# Designing a minibinder for a Venturiales ABM domain

The target is an ABM domain-containing protein from Venturiales.

Target sequence: MSLDPNSLVYVVAQLKVAPGKLDEVLGGFTEMASKVEAGEPGCLSYQYFYNEKDGELAVFEIYKDMAAVEAHRNSEHFKEATGARSEGLFTEPPKFSILQRKGGFRRF

Starting binder: GPFPPEEQAARRAVLQRIGDLLADNPERLGLPDINAVQRAFWNLRKKYAGADAATLRRVEDALRARIARQ

Structure prediction before any mutation:
Amino acid sequence: MSLDPNSLVYVVAQLKVAPGKLDEVLGGFTEMASKVEAGEPGCLSYQYFYNEKDGELAVFEIYKDMAAVEAHRNSEHFKEATGARSEGLFTEPPKFSILQRKGGFRRF
Amino acid sequence: GPFPPEEQAARRAVLQRIGDLLADNPERLGLPDINAVQRAFWNLRKKYAGADAATLRRVEDALRARIARQ
Repeated sequence: MSLDPNSLVYVVAQLKVAPGKLDEVLGGFTEMASKVEAGEPGCLSYQYFYNEKDGELAVFEIYKDMAAVEAHRNSEHFKEATGARSEGLFTEPPKFSILQRKGGFRRF
Repeated sequence: GPFPPEEQAARRAVLQRIGDLLADNPERLGLPDINAVQRAFWNLRKKYAGADAATLRRVEDALRARIARQ
């Protein structure tokens, strides 16, 4: 099966990690990434990155279509991670952006 | 925190159900996207910071009633 990169759905999530909470947040993303990899075949890539100077965690997500995005957002693991478990871990609400590919290249 | 372990567990359970109601009923609640859902949950947790589980259950009941009317 061949996937056209211009037909994929790209999501960026931005989260501001509260002081002293990074290890707990990263542990939660380890669990999230494992469940996404095991249970969401429509999620093609799920990676998270951290900028220590501003306390920002960014998640870069690639899905085969919008149905796969909705499956992720309706999953129990997503609702648990963004629900009561998130209390005290962040200083702002998370921000999600659904993006269309407009160009560029990727060597890997 | 400021609650005994059993009360804290009850608080977390109600908060999770409230979060689920917001996530599962965005259109009924006038929440146009995931960011609005997340802000609504954030604002609710902020408004009811320090509330006990009984108070949070009344909030849950009101939310369910609002969803049912829509």

All structures and binding outcomes here come from computed predictions, with nothing measured.

## The binder's first two helices

Problem: Does R12Y+Q16N+W42Y+R45P disrupt the binder's association with the target?

Solution: Yes, association is predicted to be severely disrupted, and the complex cannot be modelled reliably. In the starting design, the incumbent for now, Q16 hydrogen-bonds to the backbone of target K79 and A84, while R12 grazes A84. On helix 2, W42 lies against the target's F90–P93 loop and R45 bonds to target S86. Proline cannot make that bond and may distort the helix.

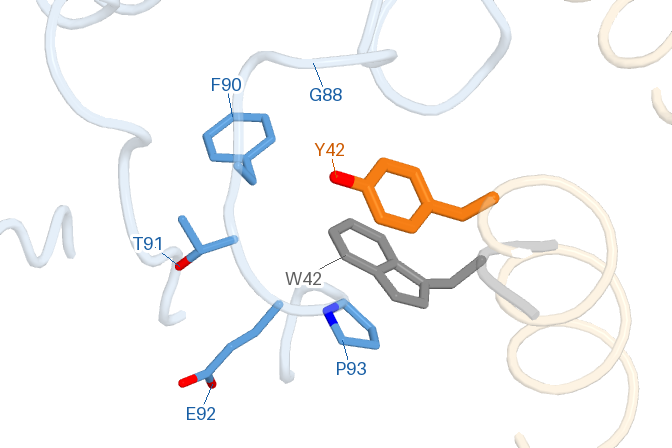
W42Y laid onto the incumbent's pose near target F90–P93, with the old side chain gray, the new one orange and the target blue. Dashes in these pictures mark polar contacts in a single prediction; only those that persist from model to model count as bonds in the text.

Problem: How does L15G+Q16M+N35T+F41T alter the way the binder recognises the target?

Solution: Predicted recognition worsens sharply, with no dependable placement. Methionine cannot replace Q16's hydrogen bonds, and glycine may loosen helix 1 where L15 brushes target A84 and E87. Threonines replace N35, which bonds to the backbone of target F96, and F41, which covers target G83.

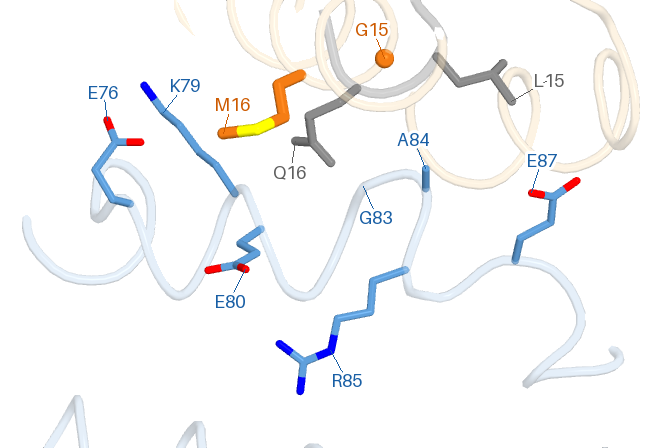
Q16M and L15G near target K79, A84 and E87.

## Helix 2 and the patch around target F96

Problem: Can I order R12K+I34V+Q38E+F41I without worrying about losing binding?

Solution: No, predicted binding drops steeply and the pose is uncertain. Binder I34 nestles against target R73, F78 and F96, and Q38 rests on target P94. Smaller side chains at 34 and 41 may leave gaps, while glutamate brings charge to a largely nonpolar patch.

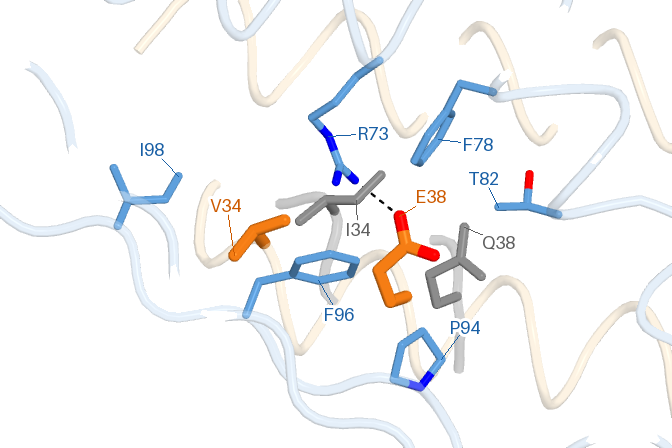
Q38E and I34V near target R73, F78, P94 and F96.

Problem: How does Q8R+N25Y+N35S+K46Q compare with the incumbent in affinity?

Solution: It falls far short in predicted affinity and yields no trustworthy complex. Of these binder residues, only N35 touches the target consistently. Serine may be too short to reach the backbone of target F96, though the other changes could act indirectly.

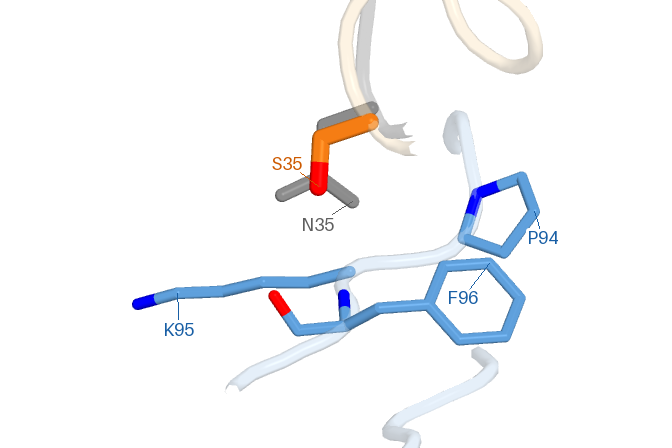
N35S beside target P94, K95 and F96.

Problem: How does I34K+N35K+W42S+R45S look for binding?

Solution: Poor; predicted binding deteriorates greatly, leaving the placement unresolved. The lysines bring positive charge toward target R73 and K95. The serines remove W42's broad ring and R45's reach to target S86, so the damage could come from either end of helix 2.

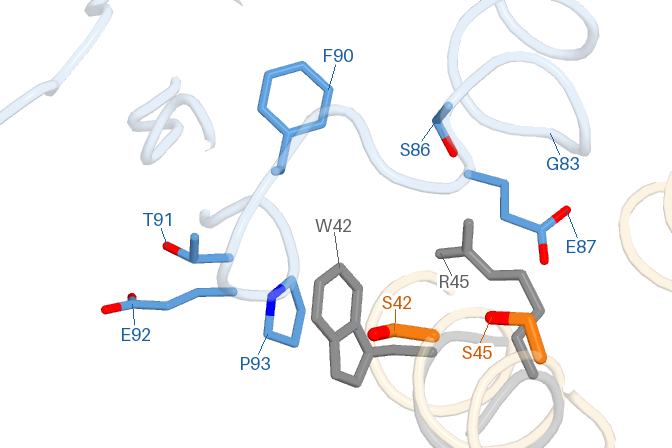
W42S and R45S laid onto the incumbent's pose near target S86 and F90–P93.

Problem: What's L15Y+I34K likely to do to binding?

Solution: Likely diminish it greatly, according to a prediction that finds no settled pose. Lysine seems ill suited to the target's aromatic F78 and F96 and positive R73. Tyrosine may also crowd the place where binder L15 skims target A84.

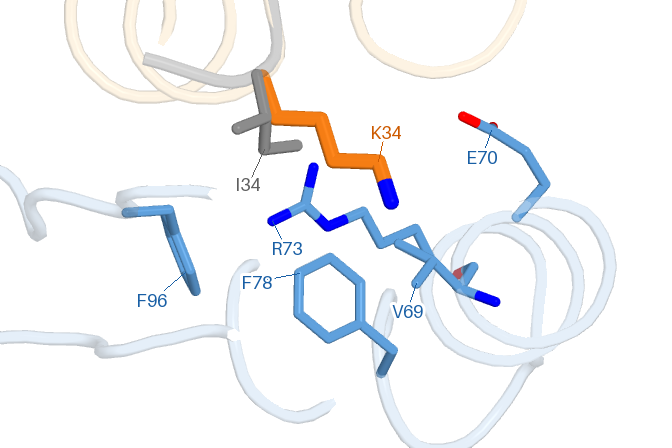
I34K laid onto the incumbent's pose near target R73, F78 and F96.

Problem: Does A13R+I34F+N35S+Q38I disrupt association with the target?

Solution: Yes, modelled association is badly disrupted. Binder F34 and I38 keep their predecessors' partners, R13 makes no lasting contact, and R45 gains a bond to the backbone of target G83. However, S35 loses the hydrogen bond to target F96 and only grazes it. That loss is a plausible cause, though it is not tested alone.

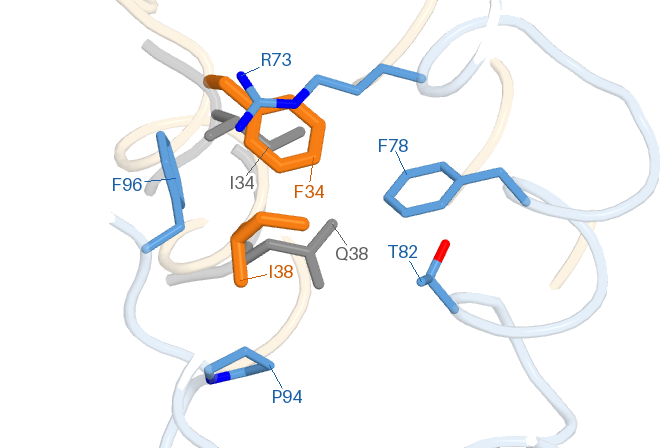
I34F and Q38I against target R73, F78, P94 and F96.

Problem: How does I34L+N35L alter recognition of the target?

Solution: Predicted recognition worsens greatly, and no reliable pose emerges. Leucine keeps binder position 34 hydrophobic but changes its shape. At 35, its side chain cannot hydrogen-bond to the target's strand at F96, suggesting that nonpolar bulk is not enough here.

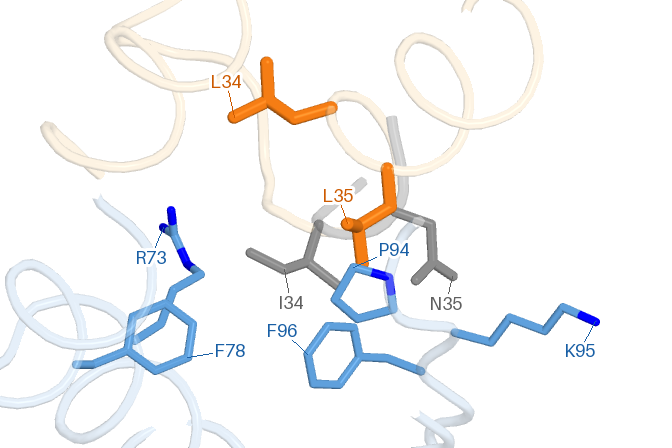
N35L and I34L near target R73, F78 and F96.

Problem: Can I order N35Y+F41V without worrying about losing binding?

Solution: No, binding is expected to fall heavily, and the docking is uncertain. Tyrosine may be too large to bond to target F96 as N35 does. Valine probably covers less of target G83, whose lack of a side chain lets F41's ring lie close.

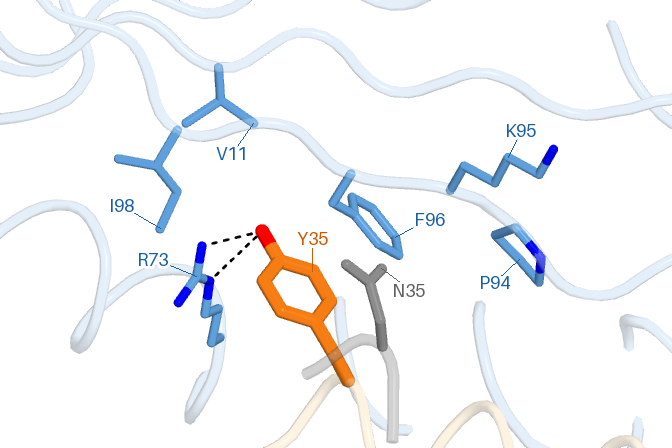
N35Y near target P94, K95 and F96.

## The target's E87 and neighbouring loop

Problem: How does R45Q+D61A compare with the incumbent in affinity?

Solution: It outperforms the incumbent in predicted affinity, and both changes carry forward. Binder Q45 bonds to the backbone of target E87, whereas R45 bonded to S86. Binder R11 gains a salt bridge with E87, and L15 settles against target A84 and E87, although Q38 leaves target P94. A61, on helix 3, has no steady target contact. The shorter, neutral glutamine may let helix 1 engage E87, but the two changes are not separated.

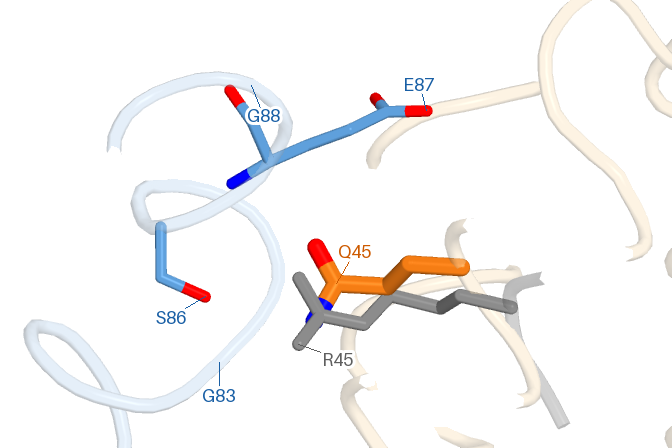
R45Q beside target S86 and E87.

Problem: How does R12K+L15Y+N35D+Q38M look for binding?

Solution: Poor; computed binding deteriorates sharply, without a credible pose. Aspartate resembles binder N35 in size but lacks its hydrogen-bond donor, which may matter at the backbone of target F96. Tyrosine could upset L15's closer fit against target A84 and E87. The effects at R12 and at Q38, now resting on F96, cannot be disentangled.

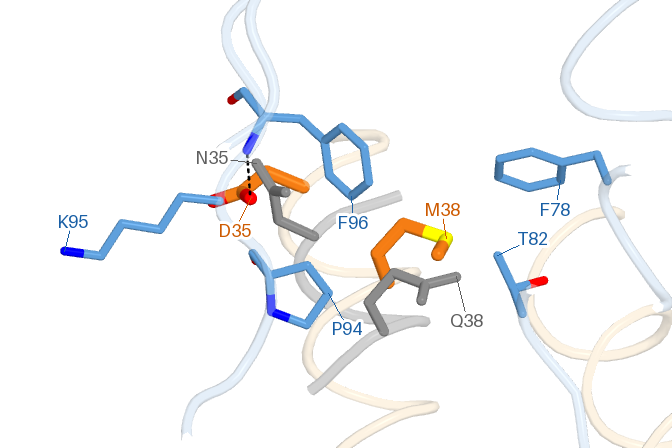
Q38M and N35D near target T82, P94 and F96.

Problem: What's Q38I+Q45R+E60Y+I67F likely to do to binding?

Solution: Likely diminish it substantially, with the predicted pose left in doubt. Restoring arginine may undo the arrangement around target E87, and branched isoleucine may fit poorly against target F96. Binder E60 and I67, on helix 3, have no regular target partners.

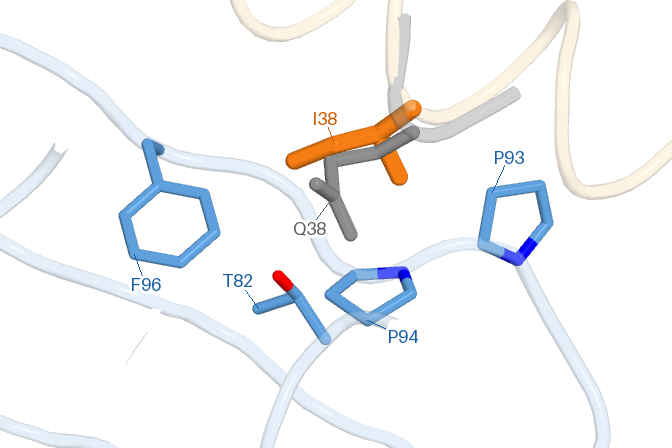
Q38I near target T82, P94 and F96.

Problem: Does D20N+Q38M+R39E+W42Y disrupt association with the target?

Solution: No, association is predicted to be promoted, and this candidate becomes the incumbent. Binder M38 extends beyond target F96 to F78, T82 and P94, as suits a flexible hydrophobic chain. Y42 keeps tryptophan's packing on the loop and its backbone bonds to target F90 and E92, adding T91. N20 still skims target K79, and E39 still rests on target P93.

M38 and Y42 probably supply the gain, though neither is isolated. Each appeared earlier in a much weaker candidate, so accompanying changes seem to matter.

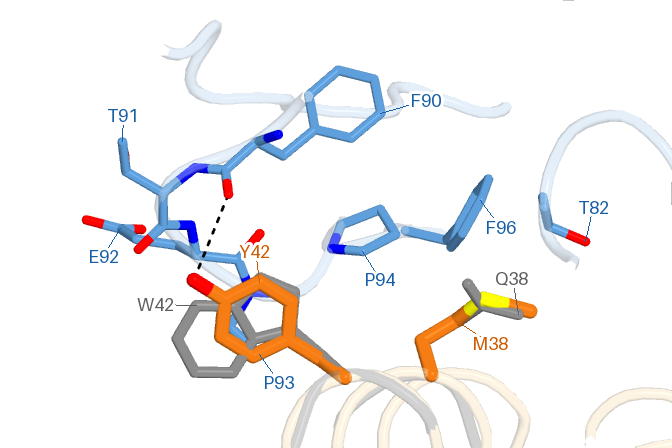
W42Y and Q38M against target T82, F90–P94 and F96.

## Binder positions 34 and 42

Problem: How does R12Q+D24E+I34A+Y42Q alter recognition of the target?

Solution: Predicted recognition worsens greatly, and the binder adopts a different pose. R12's salt bridge to target E87 and D24's to target K79 disappear. Binder A34 shifts to target F96, S97 and I98, while Q42 leaves the loop for target E70. Altering so many anchors together probably lets the binder slip.

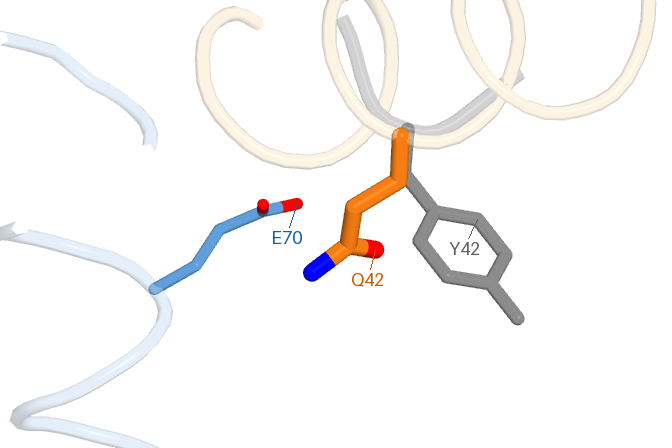
Y42Q near target E70, with the old binder laid onto the new pose.

Problem: Can I order N35M+Y42W without worrying about losing binding?

Solution: No, predicted binding drops far, and the complex is poorly defined. Methionine cannot make N35's bond to target F96, and tryptophan may give up Y42's bond to target T91. Since earlier incumbents accommodate W42, N35M is the likelier cause.

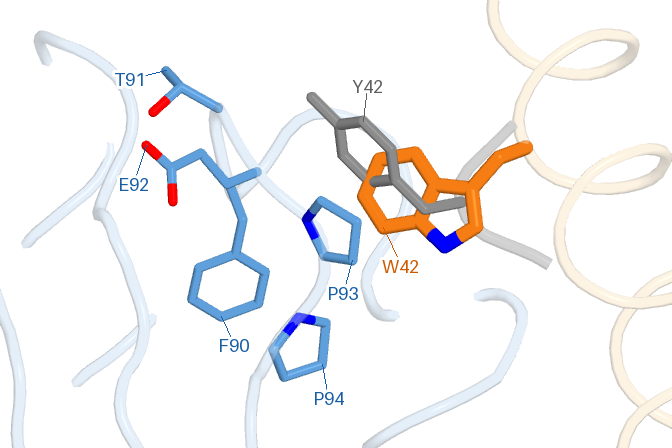
Y42W laid onto the incumbent's pose beside target F90–P94.

Problem: How does R17E+N20D+I34F+Q45R compare with the incumbent in affinity?

Solution: It falls well short in predicted affinity. Binder F34 retains I34's partners, D20 still grazes target K79, and E17 makes no stable contact. R45 bonds to target S86 and the T82 backbone instead of E87, while the salt bridges from binder R12 and D24 vanish. Arginine at 45 and added negative charge on helix 1 may both unsettle those pairings.

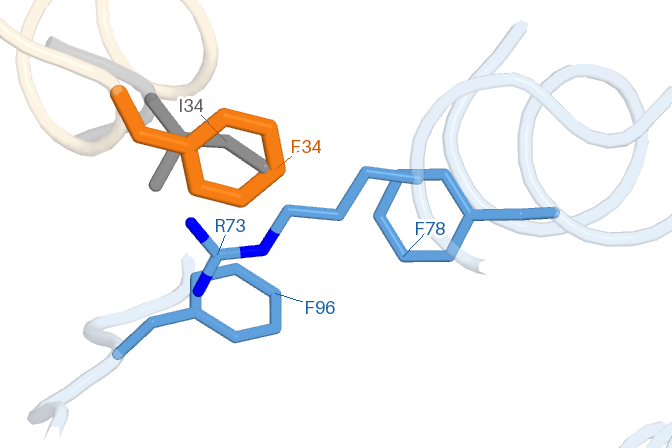
I34F against target R73, F78 and F96.

## What this target wants

The best design carries D20N+Q38M+R39E+W42Y+R45Q+D61A. Its predicted binding is far better than the start's, with a confidently modelled interface.

Final binder: GPFPPEEQAARRAVLQRIGNLLADNPERLGLPDINAVMEAFYNLQKKYAGADAATLRRVEAALRARIARQ

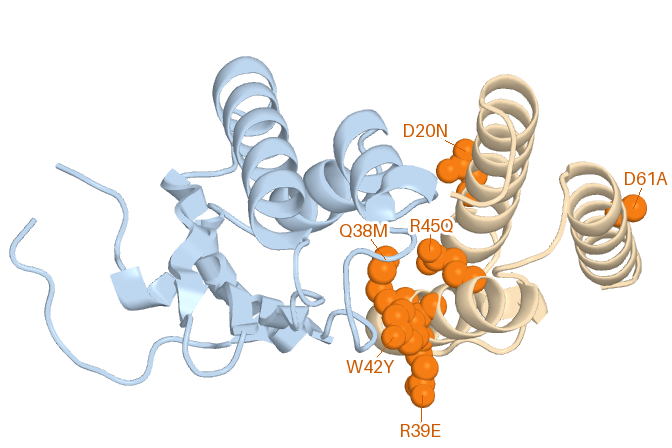
The whole final complex, with the target pale blue, the binder pale orange and side chains that differ from the start as orange spheres.

On binder helix 2, the predictions favor hydrophobic I34 and M38 against the target's F78 and F96 patch, N35's small amide at the F96 backbone, and F41's ring over G83. They also favor an aromatic hydrogen-bonding residue, Y42, on the target's F90–P93 loop and neutral Q45 at E87.

On helix 1, they favor positive R11 and R12 facing target E87 and negative D24 facing target K79. L15 supplies nonpolar packing on target A84, and Q16's amide bonds to the target's backbone.

The predictions argue against replacing binder Q16, I34, N35 or F41, enlarging L15 to tyrosine, losing the ring at 42, or restoring arginine at 45. Every candidate combines changes, so these individual preferences remain inferences.